# Reshaping a nanobody against an acyl carrier protein

## The starting design

The starting design is a 122-residue nanobody directed at an acyl carrier protein from an Alphaproteobacteria bacterium.

Target: MSDIKDRVKDILAEECAVDRAALTNEARLDDVGISSVDMVQVIFAIEEEFGISIGDGDIGLEIETVGEVTDAVAKVIADAKAGA

Starting nanobody: QVQLQESGGGLVQAGGSLRLSCAKSGRPFSIAAMGWFRQAPGKEREFVAAIGKDGDSTNYADSVKGRFTILRDKGMNTAYLQMNSLEPEDTAVYYCAALDGDDPGGAFYLFWGQGTQVTVSS

Backbone model:
Amino acid sequence: MSDIKDRVKDILAEECAVDRAALTNEARLDDVGISSVDMVQVIFAIEEEFGISIGDGDIGLEIETVGEVTDAVAKVIADAKAGA
Amino acid sequence: QVQLQESGGGLVQAGGSLRLSCAKSGRPFSIAAMGWFRQAPGKEREFVAAIGKDGDSTNYADSVKGRFTILRDKGMNTAYLQMNSLEPEDTAVYYCAALDGDDPGGAFYLFWGQGTQVTVSS
């Protein structure tokens, strides 16, 4: 089974046209060329893929790295399962 | 409650132009990006265009590049989508979206408008 975090990295690479290998957890979004403009597409794709609404989750506001994106998404998905 | 309100939709002939507007209502907040999506009957909602908070960074779906231009006003609370050379395949409900937040660490929540219909007749 694919890890949720790996799938989120796949979405980032696909939607932003960046090298998947560059998306280490420590990589900064702006360093790999992912902007807030790109995040419009990314967040939409994530919500469609996982059937969630990120705005319903309690995520931190300190999203600067790829790992922080993947952690936030995994938390929202886990919270949605717990509430089901 | 914060809402996004689209306007400017309507019926236009193929080859024509239309400009959509999206305005944020309610209290001011920092908008990291605004964008447009569309959904044609029987199809999934798809990305059209997005613009960053400074108005310099833009992204477009391949299907609209060269025909559509996204713009953002100086107040950072209104986005426009200029649609030129419209074709029947552009017929869809167009939805405005916004990411709330400031750099760094902003912009993880998408807010959506209710949509405006664009119909392109042949």
């Amino acid at each position: 089974m694919s890890d949720i975090k790996d799938r989120v990295k796949d979405i980032l690479a696909e939607e932003c046209a960046v090298d998947r290998a560059a998306l280490t957890n420590e990589a900064r979004l702006d360093d790999v060329g992912i902007s807030s403009v790109d995040m419009v597409q990314v967040i939409f794709a994530i919500e469609e893929e996982f059937g969630i609404s990120i705005g319903d989750g309690d995520i931190g506001l300190e999203i600067e790295t790829v790992g922080e994106v993947t952690d936030a998404v995994a938390k929202v998905i886990a919270d949605a399962k717990a509430g089901a | 409650q914060v809402q996004l309100q689209e306007s400017g939709g309507g019926l236009v002939q193929a080859g024509g132009s239309l400009r959509l507007s999206c305005a944020k209502s309610g209290r001011p907040f920092s908008i990291a990006a605004m964008g447009w999506f569309r959904q044609a009957p029987g199809k999934e909602r798809e990305f059209v265009a997005a613009i960053g908070k400074d108005g310099d960074s833009t992204n477009y779906a391949d299907s609209v590049k060269g025909r559509f231009t996204i713009l953002r006003d100086k107040g950072m609370n209104t986005a426009y989508l200029q649609m030129n050379s419209l074709e029947p395949e552009d017929t869809a409900v167009y939805y405005c979206a916004a990411l709330d937040g400031d750099d760094p660490g902003g912009a993880f929540y998408l807010f959506w408008g209710q949509g405006t219909q664009v119909t392109v007749s042949s």

Every structure here is modelled, and every effect on binding is a computational judgment of that modelled interface, with nothing measured. Numbering runs sequentially along each chain and follows no antibody scheme.

The nanobody lays its framework against a target helix, with F37, R45 and W112 gathered around target F44, and F47 against target Q41. CDR1 meets target S36, while CDR2 covers target V40 and hydrogen-bonds to Q41. In CDR3, L99 and L110 lie on the same helix, F108 reaches into a hydrophobic cluster that includes target M39, I43 and I59, and Y109 rests on target I54, G55 and I59.

Each round makes swaps in the template, meaning the best design so far, and is compared with it. All swaps are in the nanobody.

## Round 1: A107→L and L110→F

These CDR3 swaps are predicted to stabilize the complex, and both enter the template. A107 has no steady partner, whereas L107 lies against target G60 and E62. F110 keeps the leucine's contacts with target V40 and I43, trades F44 for G55, and forms a backbone hydrogen bond with G57. Nearby, nanobody F108 gains a backbone bond to target L61, and F111 meets target G57. The larger side chains seem to seat CDR3 along the target's G55–E62 loop, though their separate contributions are unknown.

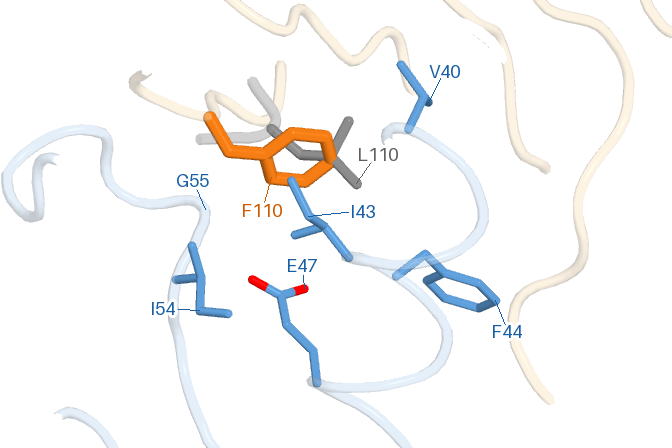
L110→F among target V40, I43 and G55, with the old side chain gray, the new one orange and target residues blue. The close-ups each come from a single predicted structure, whose polar contacts are dashed; the text counts only contacts that most of the models share.

## Round 2: F108→W

Predicted affinity is essentially unchanged by this CDR3 swap, so the template keeps F108. Both residues touch target I63 and make the backbone bond to L61. That bond needs no particular side chain, and the larger ring finds no new partner.

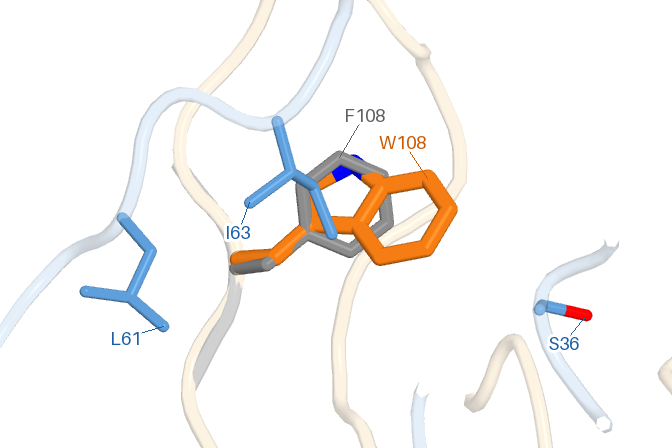
F108→W beside target S36, L61 and I63.

## Round 3: G101→R and G105→D

This CDR3 pair gives a better predicted binder, which becomes the template. G101 has no stable contact, but R101 forms a salt bridge with target E64. D105 gives up the glycine's slight brush with E64, and nanobody L107 adds target L61. Arginine suits this acidic spot, although replacing two flexible glycines may also steady the loop.

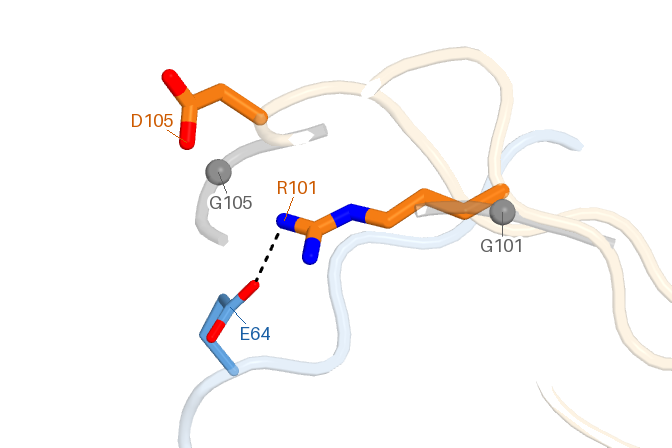
G101→R and G105→D near target E64.

## Round 4: A50→P and S57→L

Predicted affinity falls sharply with these CDR2 swaps, and neither is kept. A50 and S57 only graze target V37, and the variant has no reliable modelled placement. Proline removes a backbone hydrogen-bond donor and could distort the strand, but leucine's part cannot be separated.

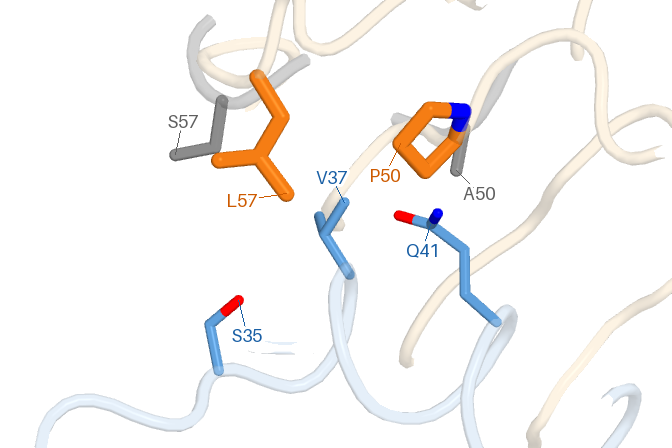
A50→P and S57→L, laid onto the template's pose near target S35, V37 and Q41.

## Round 5: A32→I, G52→E, K53→W and S57→R

Together these CDR1 and CDR2 swaps raise predicted affinity, and all four are carried forward. R57 lies across target S35 and V37, where serine only skimmed V37, and nanobody A50 settles against V37 too. I32 and E52 remain at the fringe, and W53 has no steady target contact. Arginine's long side chain plausibly covers more of the helix's start, but no swap is tested alone.

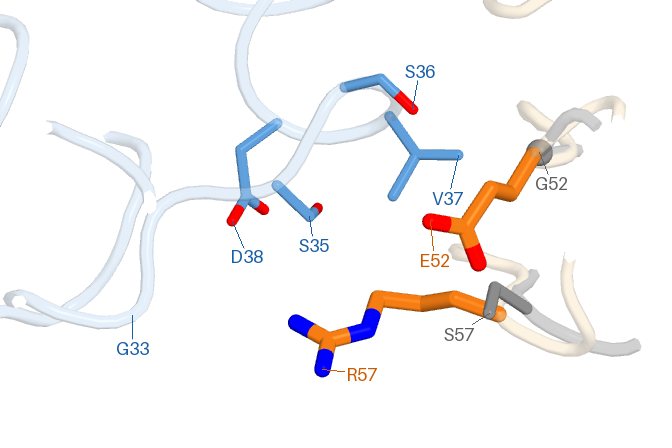
S57→R and G52→E beside target S35, S36, V37 and D38.

## Round 6: F110→H and F111→G

The CDR3 pair is predicted to destabilize the complex strongly, and the template stands. H110 loses target V40, I43 and the backbone bond to G57, while G111 no longer rests on G57. The nanobody shifts, and its L107 leaves target G60, L61 and E62. Removing both phenyl rings appears to unseat the loop.

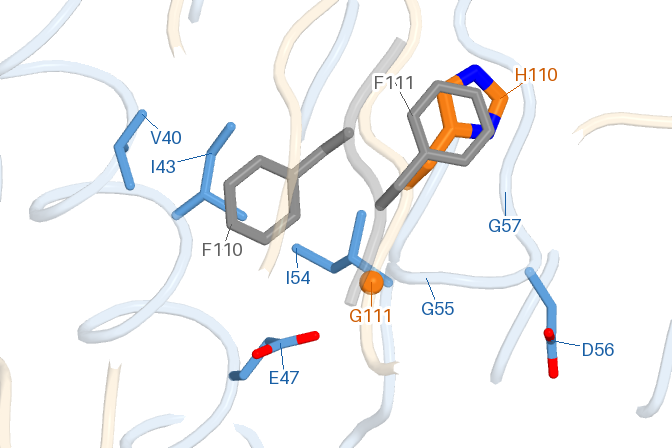
F110→H and F111→G near target V40, I43 and G55–G57.

## Round 7: R101→T, F108→Y, F110→L and F111→R

This CDR3 variant is a far poorer predicted binder and is set aside. Y108 preserves the phenylalanine's contacts, but T101 loses the salt bridge to target E64. L110 retains only target I43, and R111 slips off G57. Nanobody W112 also loses the hydrogen bonds it makes to target E47 and G55 in the template. The damage is too widespread to pin on one swap.

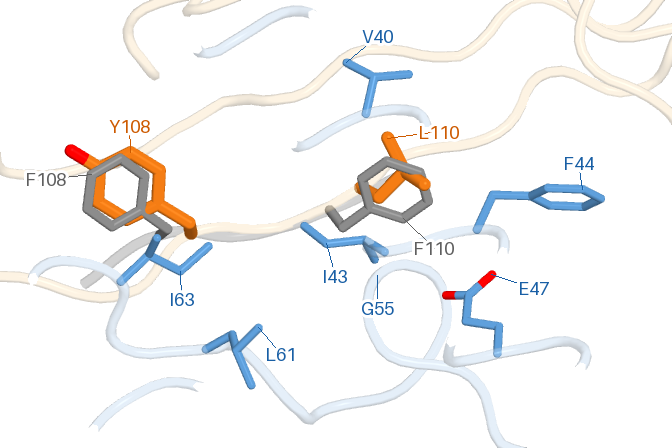
F110→L and F108→Y with target V40, I43, L61 and I63.

## Round 8: D100→L

Predicted affinity rises, and L100 joins the template's CDR3. Neither residue makes steady contact with the target, and the only contact gained is between nanobody F111 and target D56. The contacts explain little here. Removing a negative charge near an acidic target may help, or leucine may favor a useful loop shape.

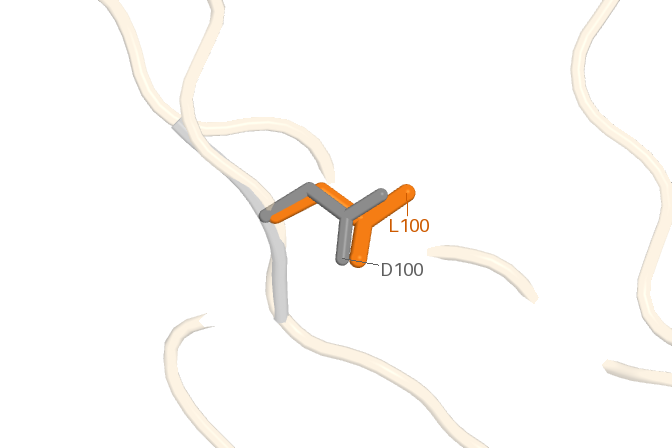
D100→L, with no target residue close enough to be drawn.

## Round 9: F110→H

On its own, this swap is predicted to weaken the complex greatly, so F110 stays. Histidine keeps target I43, G55 and the backbone bond to G57, but loses V40. A smaller, more polar ring probably covers this hydrophobic patch less well. Nanobody R101 regains its salt bridge to target E64, absent from the current template, without rescuing the variant.

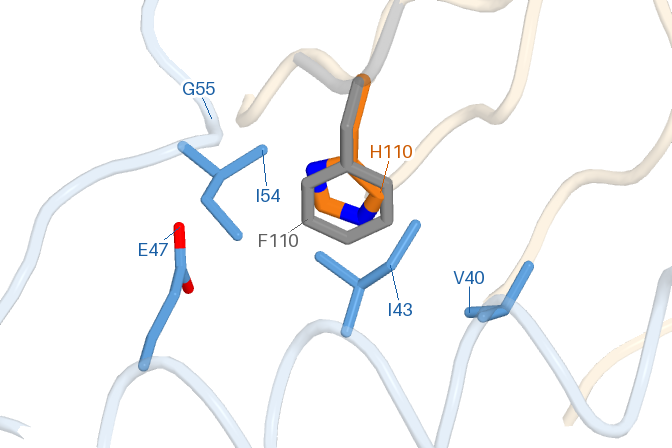
F110→H beside target V40, I43 and G55.

## Round 10: R57→S and F110→L

Restoring these starting residues makes a much poorer predicted binder, and the template is unchanged. S57 only brushes target S35 and V37. L110 misses target V40, and nanobody W112 again loses its hydrogen bonds to target E47 and G55. Both reversions may contribute, but the pattern suggests that hydrophobicity alone is insufficient at position 110.

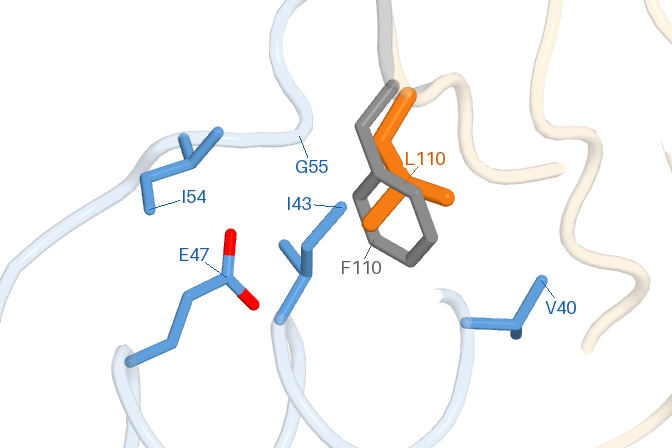
F110→L near target V40, I43, E47 and G55.

## Round 11: I51→A, E52→I, R57→M and F111→L

Predicted affinity drops steeply, and all four swaps are discarded. In the template, the three CDR2 residues lie at or near target V37, and F111 covers target D56 and G57. The variant cannot be placed with confidence, so there are no new contacts to interpret.

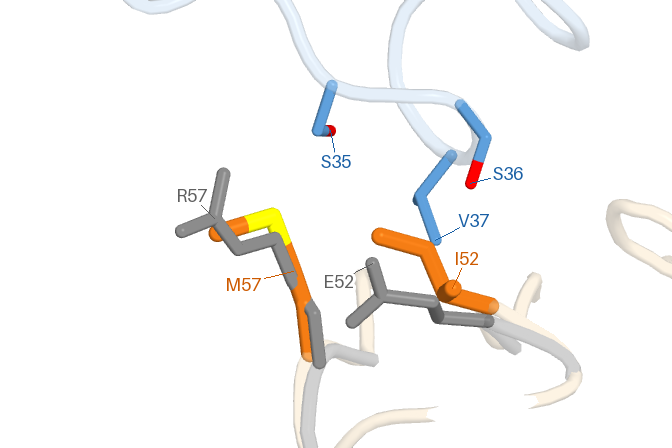
R57→M and E52→I, laid onto the template's pose by target S35, S36 and V37.

## Round 12: A33→Y and F111→N

These swaps are predicted to destabilize the complex severely and are not kept. Again, no trustworthy binding arrangement emerges. A33 in CDR1 sits against target S36, where tyrosine may be too bulky, and asparagine removes the ring that covers target D56 and G57. Either could be responsible.

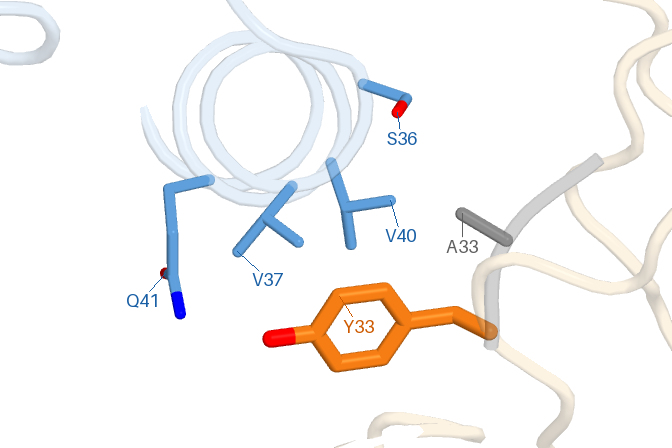
A33→Y beside target S36, V37, V40 and Q41.

## Round 13: A50→D, L99→I, L107→A and Y109→D

The result is a far weaker predicted binder, leaving the template in place. I99 moves from target I63 to M39, V40 and I43, and A107 loses target E62. D109 hydrogen-bonds to the backbone of target G60 but gives up I59. D50 still touches target V37, while nanobody N59 loses its bond to target Q41. Two added negative charges and thinner coverage of the target loop probably outweigh the new contacts.

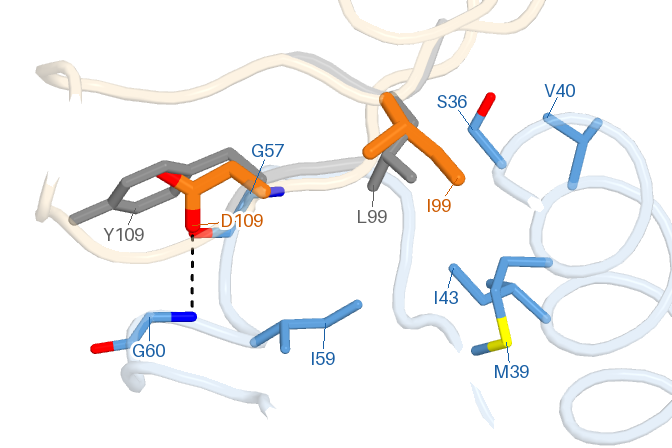
L99→I and Y109→D with target M39, V40, I43, I59 and G60.

## Round 14: E52→R

Predicted affinity plunges with this CDR2 swap, so E52 remains. The glutamate only grazes target S36 and V37, yet the arginine variant has no dependable placement. The contacts do not explain this, although crowding or repulsion from nanobody R57 is possible. Adding positive charge against an acidic target is no guarantee of a predicted gain.

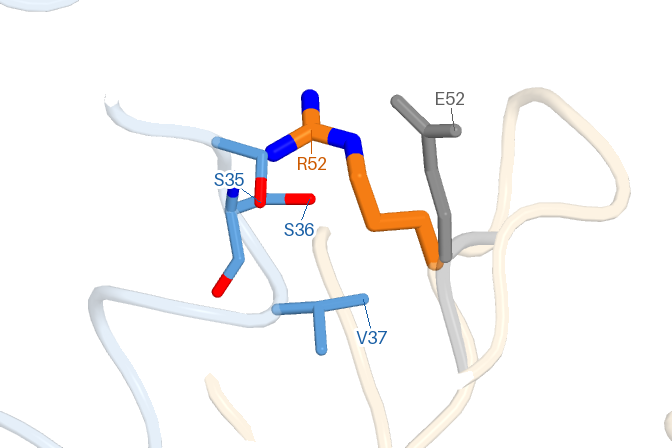
E52→R, laid onto the template's pose near target S35, S36 and V37.

## Round 15: R57→Y and N59→S

Predicted binding holds about level, and the template keeps its CDR2. Y57 covers target S35 and V37 as arginine does, suggesting that reach matters more than charge here. S59 loses the hydrogen bond to target Q41 and most of its contact with V37. That bond may be dispensable, unless tyrosine compensates.

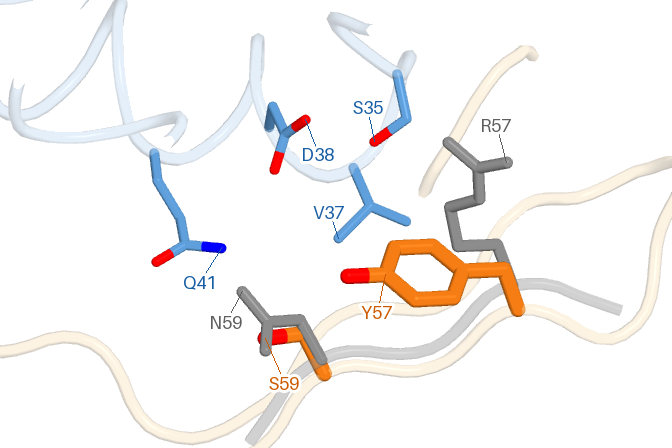
R57→Y and N59→S beside target S35, V37, D38 and Q41.

## Round 16: I51→M and Y109→L

This pair gives a poorer predicted binder and is dropped. M51, like isoleucine, only skims target V37, though nanobody A50 loses its contact there. L109 merely brushes target I59 and G60, which tyrosine covers. A broad, flat ring probably fits that stretch better than a branched side chain.

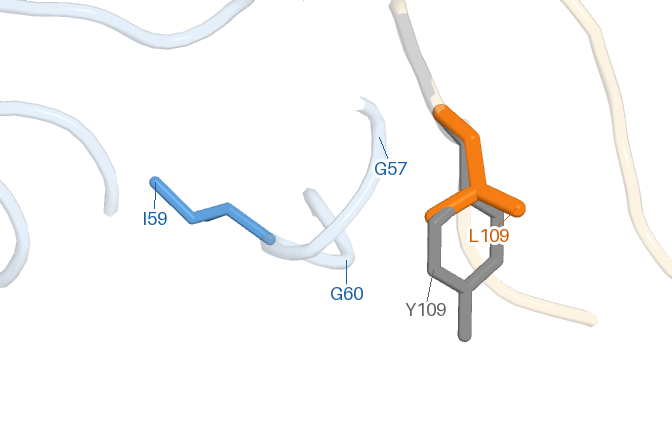
Y109→L beside target G57, I59 and G60.

## Round 17: A33→I and Y109→G

A large destabilization is predicted, and neither swap survives. I33 keeps target S36 and adds V40, but G109 abandons target I59 and G60. Nanobody A50, L99 and L107 also lose contacts. The missing ring is a likely cause, though extra bulk at position 33 may push the surfaces apart.

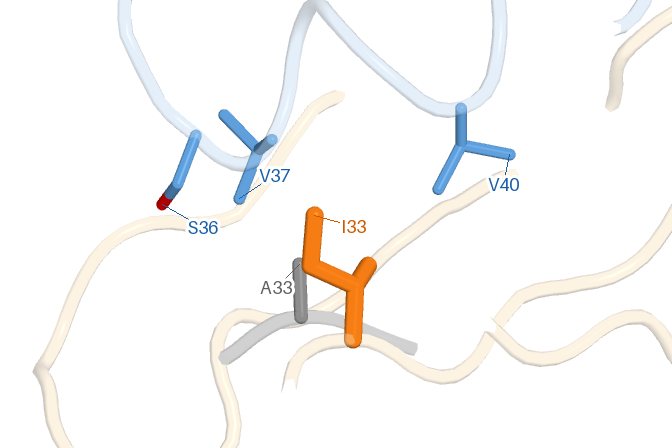
A33→I next to target S36, V37 and V40.

## Round 18: F108→W and Y109→D

Predicted affinity falls a long way, and the template stands. W108 retains the contacts with target L61 and I63. D109 replaces tyrosine's coverage of target I59 and G60 with a hydrogen bond to the G60 backbone, and nanobody L99 leaves target I63. Since F108→W was neutral on an earlier template, the aspartate is the likelier cause, perhaps because it places negative charge near target D58.

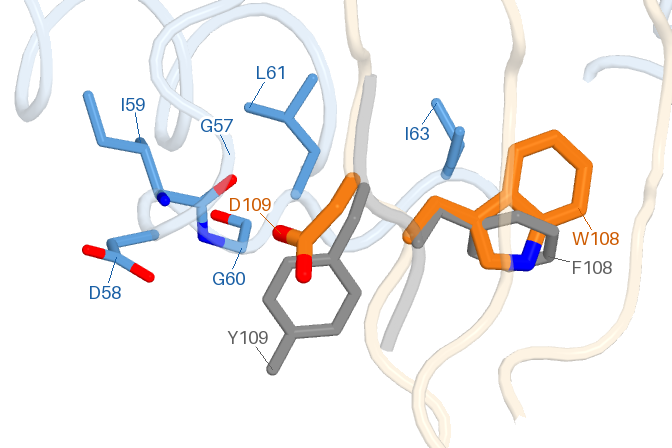
F108→W and Y109→D along target G57–L61 and I63.

## Round 19: R57→Y and Y109→S

The complex is predicted to be less stable, and both swaps are left out. Y57 again maintains contact with target S35 and V37, while S109 only grazes target G57, I59 and G60. Y57 was tolerated alongside S59, so the loss points tentatively to position 109.

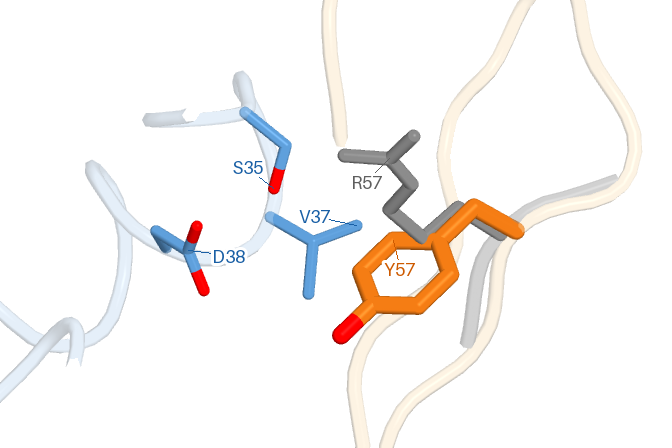
R57→Y beside target S35, V37 and D38.

## The final design

The best design is the template from round 8, a far better predicted binder than the start, with a confidently modelled interface. It carries A32→I, G52→E, K53→W, S57→R, D100→L, G101→R, G105→D, A107→L and L110→F.

Final nanobody: QVQLQESGGGLVQAGGSLRLSCAKSGRPFSIIAMGWFRQAPGKEREFVAAIEWDGDRTNYADSVKGRFTILRDKGMNTAYLQMNSLEPEDTAVYYCAALLRDDPDGLFYFFWGQGTQVTVSS

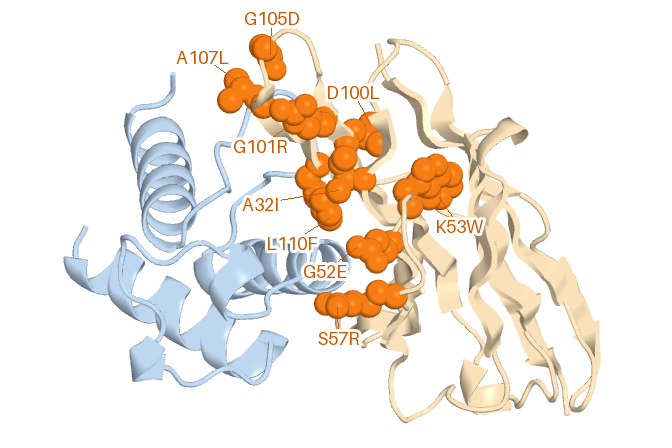
The final complex, with the target pale blue, the nanobody pale orange and side chains that differ from the start as orange spheres.

## What this target wants

The predictions favor a CDR3 that runs along the target's G55–I63 loop, combining backbone hydrogen bonds with broad side chains. Nanobody F110, over target V40 and I43, has the clearest support, since histidine alone is strongly disfavored. Y109 and F111 also appear to need their rings, although they are only changed alongside other positions. L107 suits target G60 and E62, and position 108 accepts phenylalanine or tryptophan. Away from direct contact, leucine is favored over aspartate at position 100. The R101 salt bridge comes and goes, so it looks secondary.

On the helix, the models retain nanobody F37, R45 and W112 around target F44, with W112 also bonding to target E47 and G55. They favor arginine or tyrosine at nanobody position 57, over target S35 and V37. Small residues at positions 33 and 50 look safest, on evidence from combined swaps.

The predictions argue against stripping the rings from nanobody positions 109–111, especially exchanging Y109 for aspartate, and against arginine at position 52.